The target is a TonB-dependent receptor from Pasteurellaceae.

Target sequence: MKKILLLASFSVFSASAMAEDFHQNCVDYFKAIEESKDMPAESKKMMLDTIKPQFAALPKEAQAEACKQALADLKESAKEE

Starting nanobody, numbered sequentially along the chain: QVQLQESGGGLVQAGGSLRLSCAASGSVLSDNMRTWYRQAPGKQREWVATMFIMGYKTYASSVEGRFTLSRDNAKNTVYLQMNSLKPEDTAVYYCNLRQGSTQYWGQGTQVTVSS

Backbone model:
Amino acid sequence: MKKILLLASFSVFSASAMAEDFHQNCVDYFKAIEESKDMPAESKKMMLDTIKPQFAALPKEAQAEACKQALADLKESAKEE
Amino acid sequence: QVQLQESGGGLVQAGGSLRLSCAASGSVLSDNMRTWYRQAPGKQREWVATMFIMGYKTYASSVEGRFTLSRDNAKNTVYLQMNSLKPEDTAVYYCNLRQGSTQYWGQGTQVTVSS
Repeated sequence: MKKILLLASFSVFSASAMAEDFHQNCVDYFKAIEESKDMPAESKKMMLDTIKPQFAALPKEAQAEACKQALADLKESAKEE
Repeated sequence: QVQLQESGGGLVQAGGSLRLSCAASGSVLSDNMRTWYRQAPGKQREWVATMFIMGYKTYASSVEGRFTLSRDNAKNTVYLQMNSLKPEDTAVYYCNLRQGSTQYWGQGTQVTVSS
């Protein structure tokens, strides 16, 4: 049943993640999280799993602006060393 | 089911302020995402601001520094404080609530900024 959903119906798995590429600003933001040395790998994974669906729900123009802001905020936090 | 009610719109002079409310009622989950959109006559709907599930807030560049999101969890209400309003902010403002794979829309509230 779950395997068949990829081809015959509105598959929640494939339609949200693979068919709708993120705006490049979001790709950059997610990569910056993955490369951060401030968090354990498990914490990065949990954060990414939580935020990716939320950003995917936004139109591409909104992704561009929201992820640009998010990346800038992430970089500002890293400067507080 | 979830119902959204926007309020707080109206007529204001440029430089003025308004606070919009998006009150959610019904089967509202604690993990929900609230987004404000706006649509001016003859234009496509435009993203304004999002409050993410964990409370992170983002804003369109055209409103950043002037608009602020906040929420009152006891009332299931998200607010959009709009300061230093400009004529180009004139639009119908719509609230969207997303929880899980389901989304809900309010009917909108009119904001008119006179010069």

All structures and binding effects here are computed predictions, with no experimental measurements behind them.

## Mutant 1

Hypothetically, would T50A with I53L make the binder worse or better at binding?

Result: Far worse, the prediction says. In the binder's CDR2, T50 grazes target L58, while I53 rests against target Q54 and forms a backbone hydrogen bond to it. The mutant has no reliable pose, and neither swap can be blamed alone.

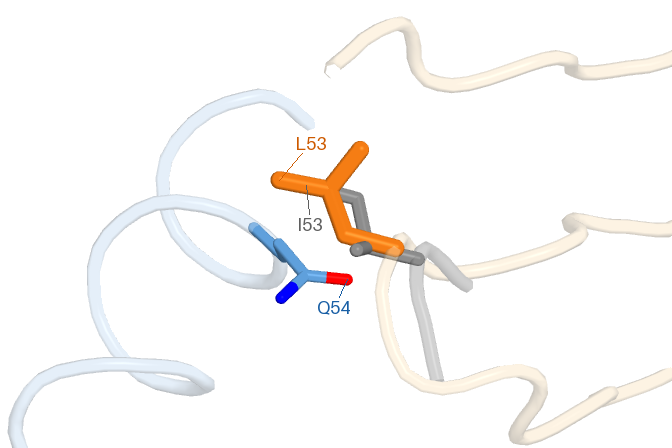
I53L beside target Q54, with the old side chain in gray, the new one in orange and target residues in blue. Each close-up shows one of several predicted models, with close polar atoms joined by dashes; the text counts only contacts that most of the models share.

## Mutant 2

Is I53S a stronger binder than the running best, still the starting design?

Result: Yes, it is predicted to be stronger and becomes the running best. Serine keeps the backbone bond to target Q54 and replaces isoleucine's packing with another hydrogen bond. A small hydroxyl side chain probably suits the glutamine's amide better. Binder M54 also gains contact with target I51.

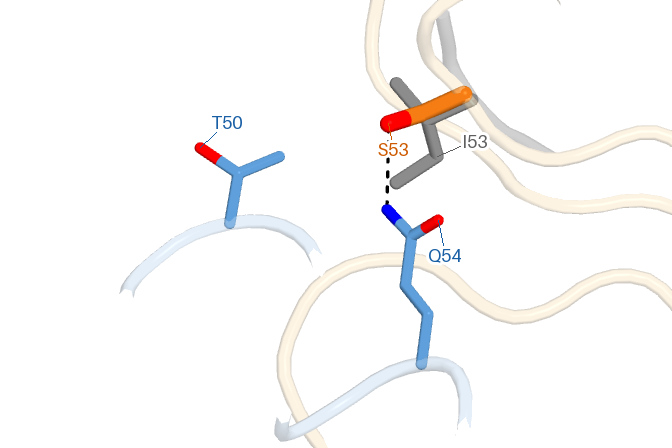
I53S with target T50 and Q54.

## Mutant 3

Would you keep the F52L and Y56W mutant or drop it?

Result: Drop it; predicted binding suffers. Both CDR2 positions retain their partners, with L52 adding target L58 and W56 adding target Y29, F55 and Q69. But the pose shifts: in the binder's framework, Y37 loses target P59, and W47 trades target E65 and A66 for P59. That rearrangement may outweigh the new packing.

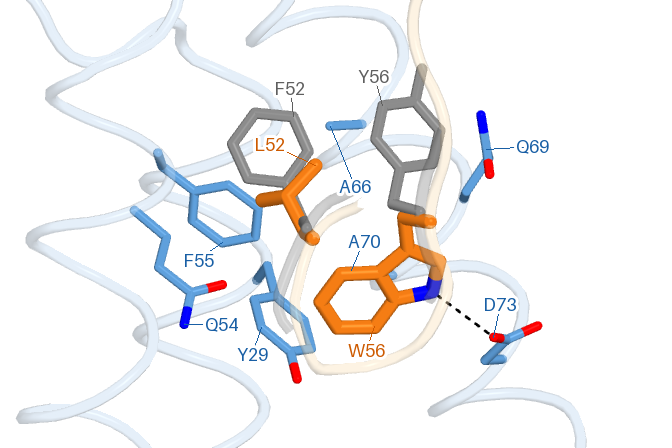
F52L and Y56W near target Y29, Q54, F55 and D73, with the old binder laid onto the new pose.

## Mutant 4

In what direction, if any, would S53D move binding?

Result: Downward, as modelled. Aspartate hydrogen-bonds to target Q54 as serine does and also packs against it, so the contacts do not explain the loss. Partly burying a charge is one possible cost.

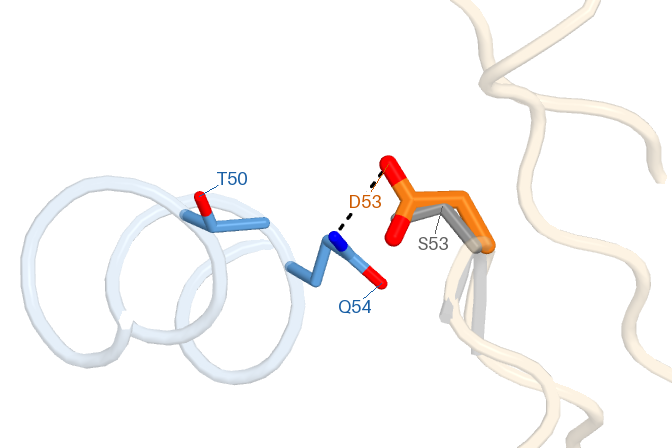
S53D with target T50 and Q54.

## Mutant 5

Would D31T with F52L make binding worse or better?

Result: Much worse, by prediction. Binder D31, in CDR1, only brushes target Q54, whereas F52 lies against target Q54 and F55. Losing that aromatic ring may matter, but the swaps come together and yield no dependable pose.

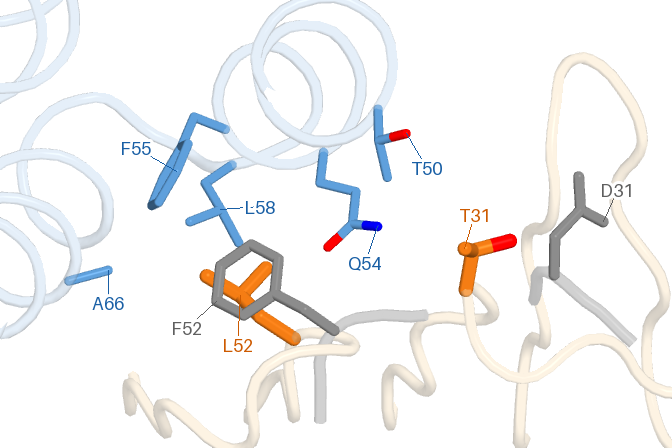
D31T and F52L near target Q54, F55 and L58.

## Mutant 6

Is Y56T a stronger binder than the running best?

Result: No, it is predicted to be about equivalent, so Y56 stays. Tyrosine packs against target A70 and hydrogen-bonds to target D73; the shorter threonine scarcely reaches either. Binder S61 also loses a hydrogen bond to target E65. New packing may compensate, with binder F52 meeting target L58 and binder M54 meeting target M47.

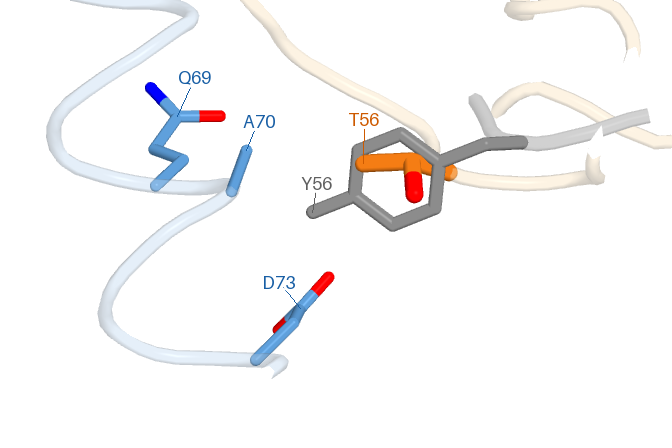
Y56T with target Q69, A70 and D73.

## Mutant 7

Would you keep M33Q with F52I, or drop the pair?

Result: Drop it; computed binding suffers badly, and no convincing pose emerges. Binder M33, in CDR1, and F52 together cover target Q54, F55 and L58. A polar amide and a branched side chain may fit this largely hydrophobic patch poorly, though their effects cannot be separated.

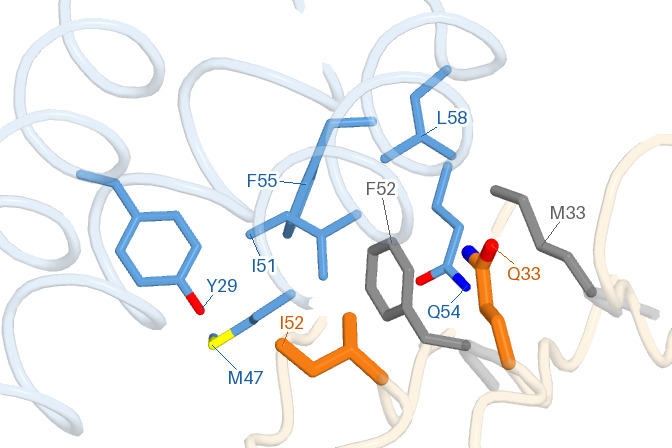
M33Q and F52I near target I51, Q54, F55 and L58.

## Mutant 8

Which way, if any, would M54F with Q103H move binding?

Result: Upward in the prediction, and both swaps join the running best. In CDR2, F54 keeps methionine's contact with target I51 and adds target Q54, plausibly because its ring offers a broader face. In CDR3, H103 grazes target A57, where glutamine had no steady partner.

Binder M33 also gains target A57, R98 gains target P53, and Y56 hydrogen-bonds to the backbone of target Q69. Neither swap earns the credit alone.

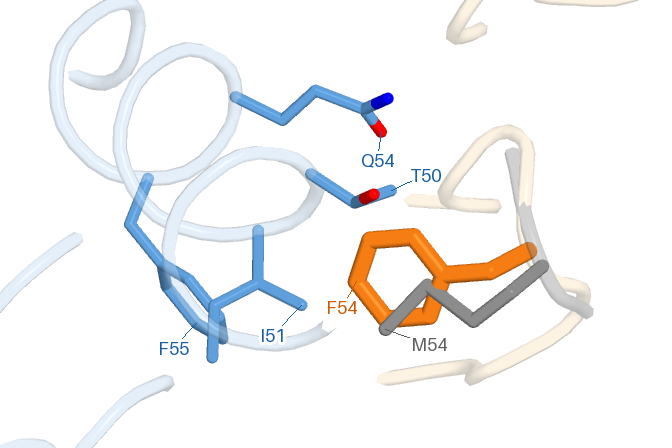
M54F with target T50, I51, Q54 and F55.

## Mutant 9

Hypothetically, would S53I with H103E make binding worse or better?

Result: Worse, as computed. Isoleucine gives up serine's extra hydrogen bond to target Q54, and glutamate loses histidine's light touch on target A57. The contacts just gained by binder M33, Y56 and R98 disappear too. This fits the earlier preference for serine, although H103E may contribute.

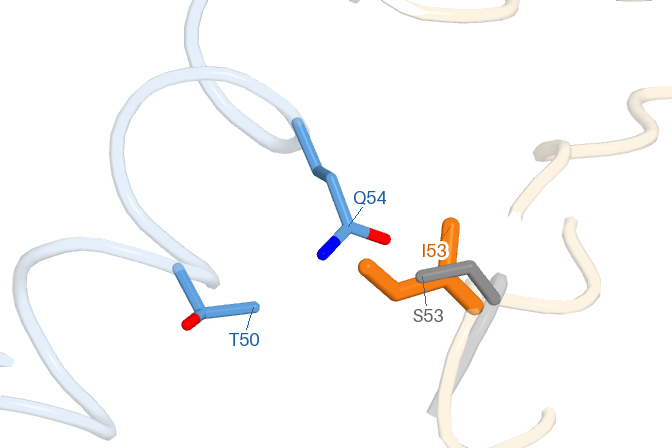
S53I with target T50 and Q54, the old binder laid onto the new pose.

## Mutant 10

Is Y56W alone a stronger binder than the running best?

Result: No, it is expected to be weaker. Binder Y56 now hydrogen-bonds to target D73 and the backbone of target Q69 and A70. Tryptophan packs against target F55 and A70 but makes none of those bonds. Since threonine was tolerated in an earlier design, the trouble may be bulk as well as the missing hydroxyl.

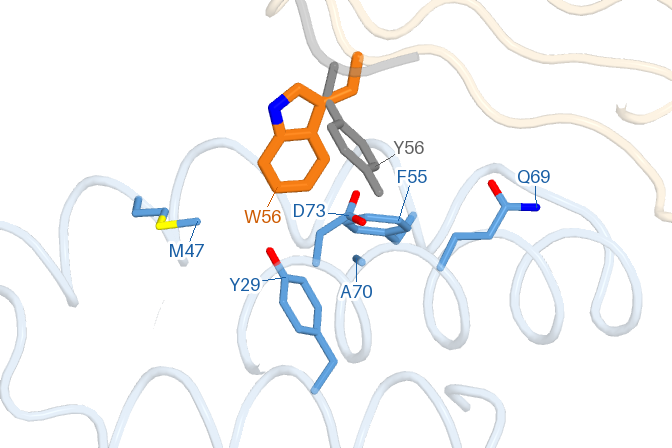
Y56W near target F55, Q69, A70 and D73.

## Mutant 11

Would you keep the M33I and T58L mutant or drop it?

Result: Drop it; predicted binding falls sharply. Binder M33 lies against target Q54, A57 and L58, and T58, in CDR2, against target A66 and Q69. Branching at 33 or extra bulk at 58 could disturb the fit, but there is no trustworthy pose to check.

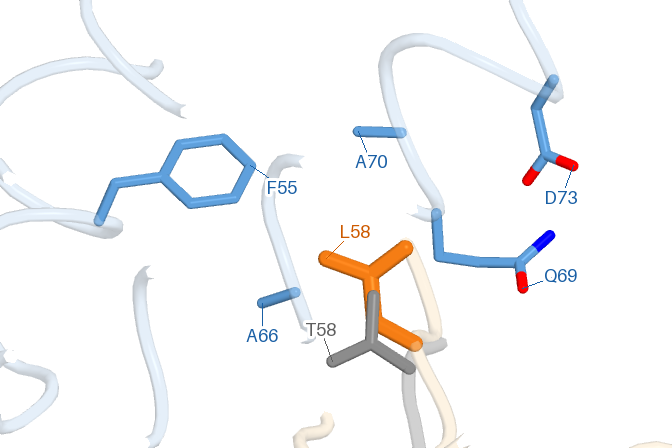
T58L near target A66, Q69 and A70.

## Mutant 12

In what direction, if any, would K57S with R98T move binding?

Result: Downward, by prediction. At binder position 57, in CDR2, lysine and serine both just skim target Q69. In CDR3, the long R98 packs against target P53 and A57, while threonine hardly reaches A57. Lost reach seems the likelier cause, though it is not isolated.

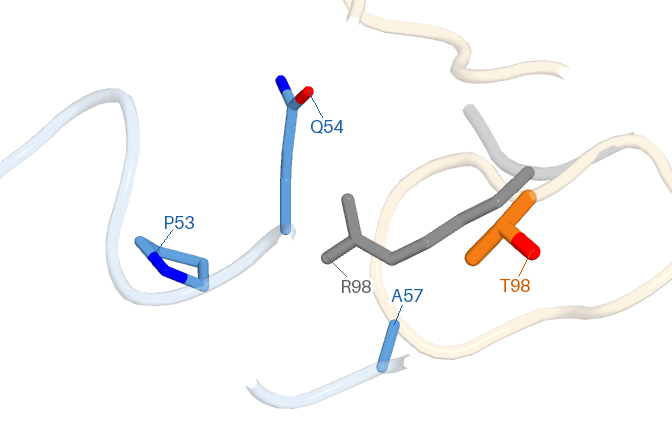
R98T with target P53, Q54 and A57.

## Mutant 13

Would K57Y with R98S make binding worse or better?

Result: Worse, as modelled. Binder Y57 loses lysine's faint contact with target Q69, and S98 gives up target P53 and only brushes target A57. Two different pairs now suggest that a short side chain at binder position 98 is costly, although both also remove K57.

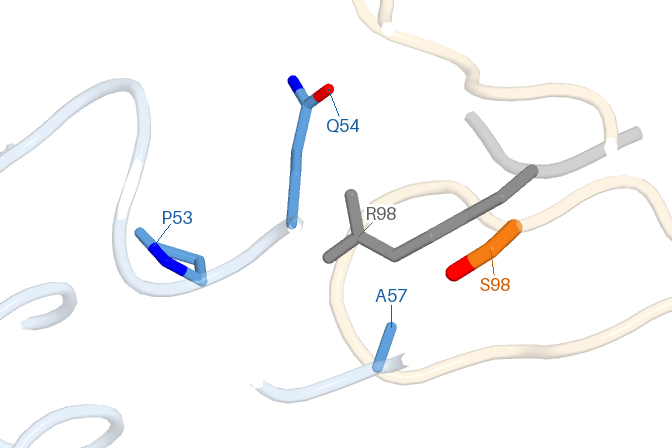
R98S with target P53, Q54 and A57.

## Mutant 14

Is the F52P and S53Y mutant stronger than the running best?

Result: No, it is predicted to be far weaker and cannot be placed reliably. Binder F52 and S53 both engage target Q54, with F52 also covering target F55. Proline removes the aromatic ring and constrains the backbone, while tyrosine may crowd serine's spot; either could disrupt CDR2.

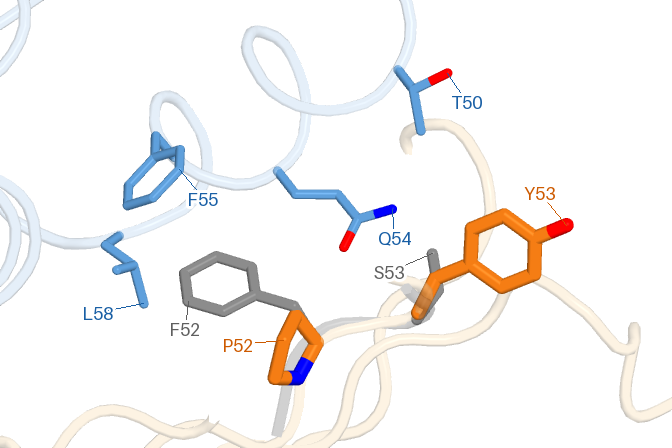
F52P and S53Y laid onto the earlier design's pose, with target T50, Q54, F55 and L58.

## Mutant 15

Would you keep D31F with T35A, or drop the pair?

Result: Drop it; modelled binding suffers greatly, with no credible pose. The original CDR1 residues make only glancing contacts, D31 with target Q54 and T35 with target L58. Those contacts do not explain so large a loss; a change in loop shape is possible.

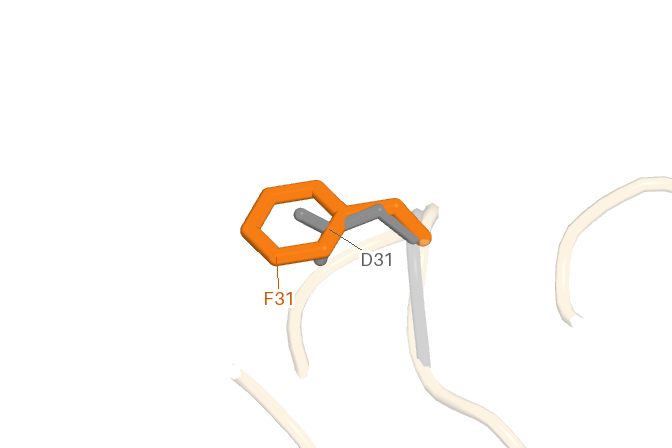
D31F laid onto the earlier design's pose, with no target residue close enough to draw.

## Mutant 16

Which way, if any, would T58A with R98Y move binding?

Result: Upward, as computed, and both swaps are carried forward. Binder A58 keeps target A66 but loses Q69, while Y98 keeps target A57 but loses P53. Binder M33 also leaves target A57. These losses do not explain the gain. Alanine may sit more easily against the target helix, or tyrosine may offer a firmer packing surface, but neither is tested alone.

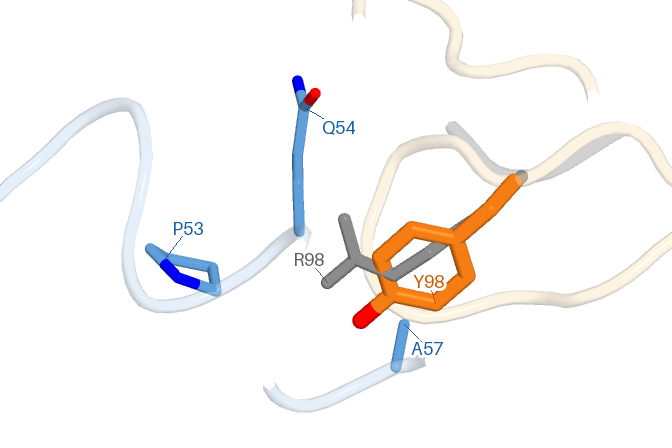
R98Y with target P53, Q54 and A57.

## Which design is best overall?

Mutant 16 carries I53S, M54F, T58A, R98Y and Q103H, and is predicted to bind far better than the start, with a confidently modelled interface.

Final sequence: QVQLQESGGGLVQAGGSLRLSCAASGSVLSDNMRTWYRQAPGKQREWVATMFSFGYKAYASSVEGRFTLSRDNAKNTVYLQMNSLKPEDTAVYYCNLYQGSTHYWGQGTQVTVSS

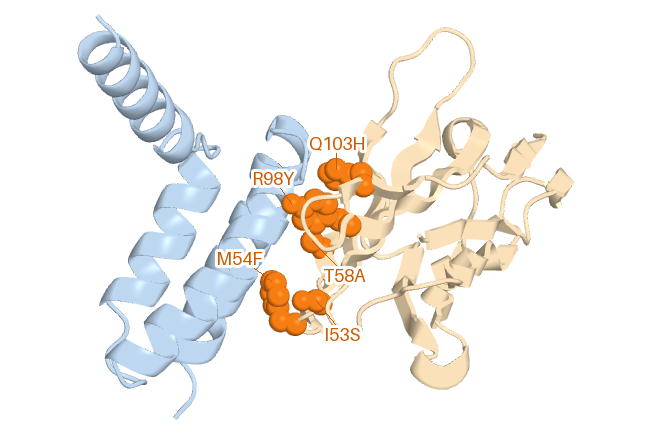
The whole final complex, with the target pale blue, the binder pale orange and side chains that differ from the start as orange spheres.

## What does this target want from a binder?

The predictions favor hydrophobic packing around a hydrogen-bonded target Q54. Binder M33, F52 and F54 cover target I51, Q54, F55 and L58, while a small, neutral serine at binder position 53 bonds to Q54, the only gain traced to a single swap.

Along the target helix from A62 to D73, they favor packing by binder W47 and A58 and hydrogen bonds from Y56, S61 and the Y59 backbone. Threonine at 56 is also tolerated where tried. Binder Y37 covers target P59, and the rings of Y98 and H103 meet target A57.

On the binder, the predictions argue against aspartate or isoleucine at 53 and tryptophan at 56. With less certainty, because the swaps come in pairs, they also discourage replacing M33 or F52, putting leucine at 58 and shortening 98. Even lightly contacting positions such as D31, T35 and T50 should not be assumed free to change.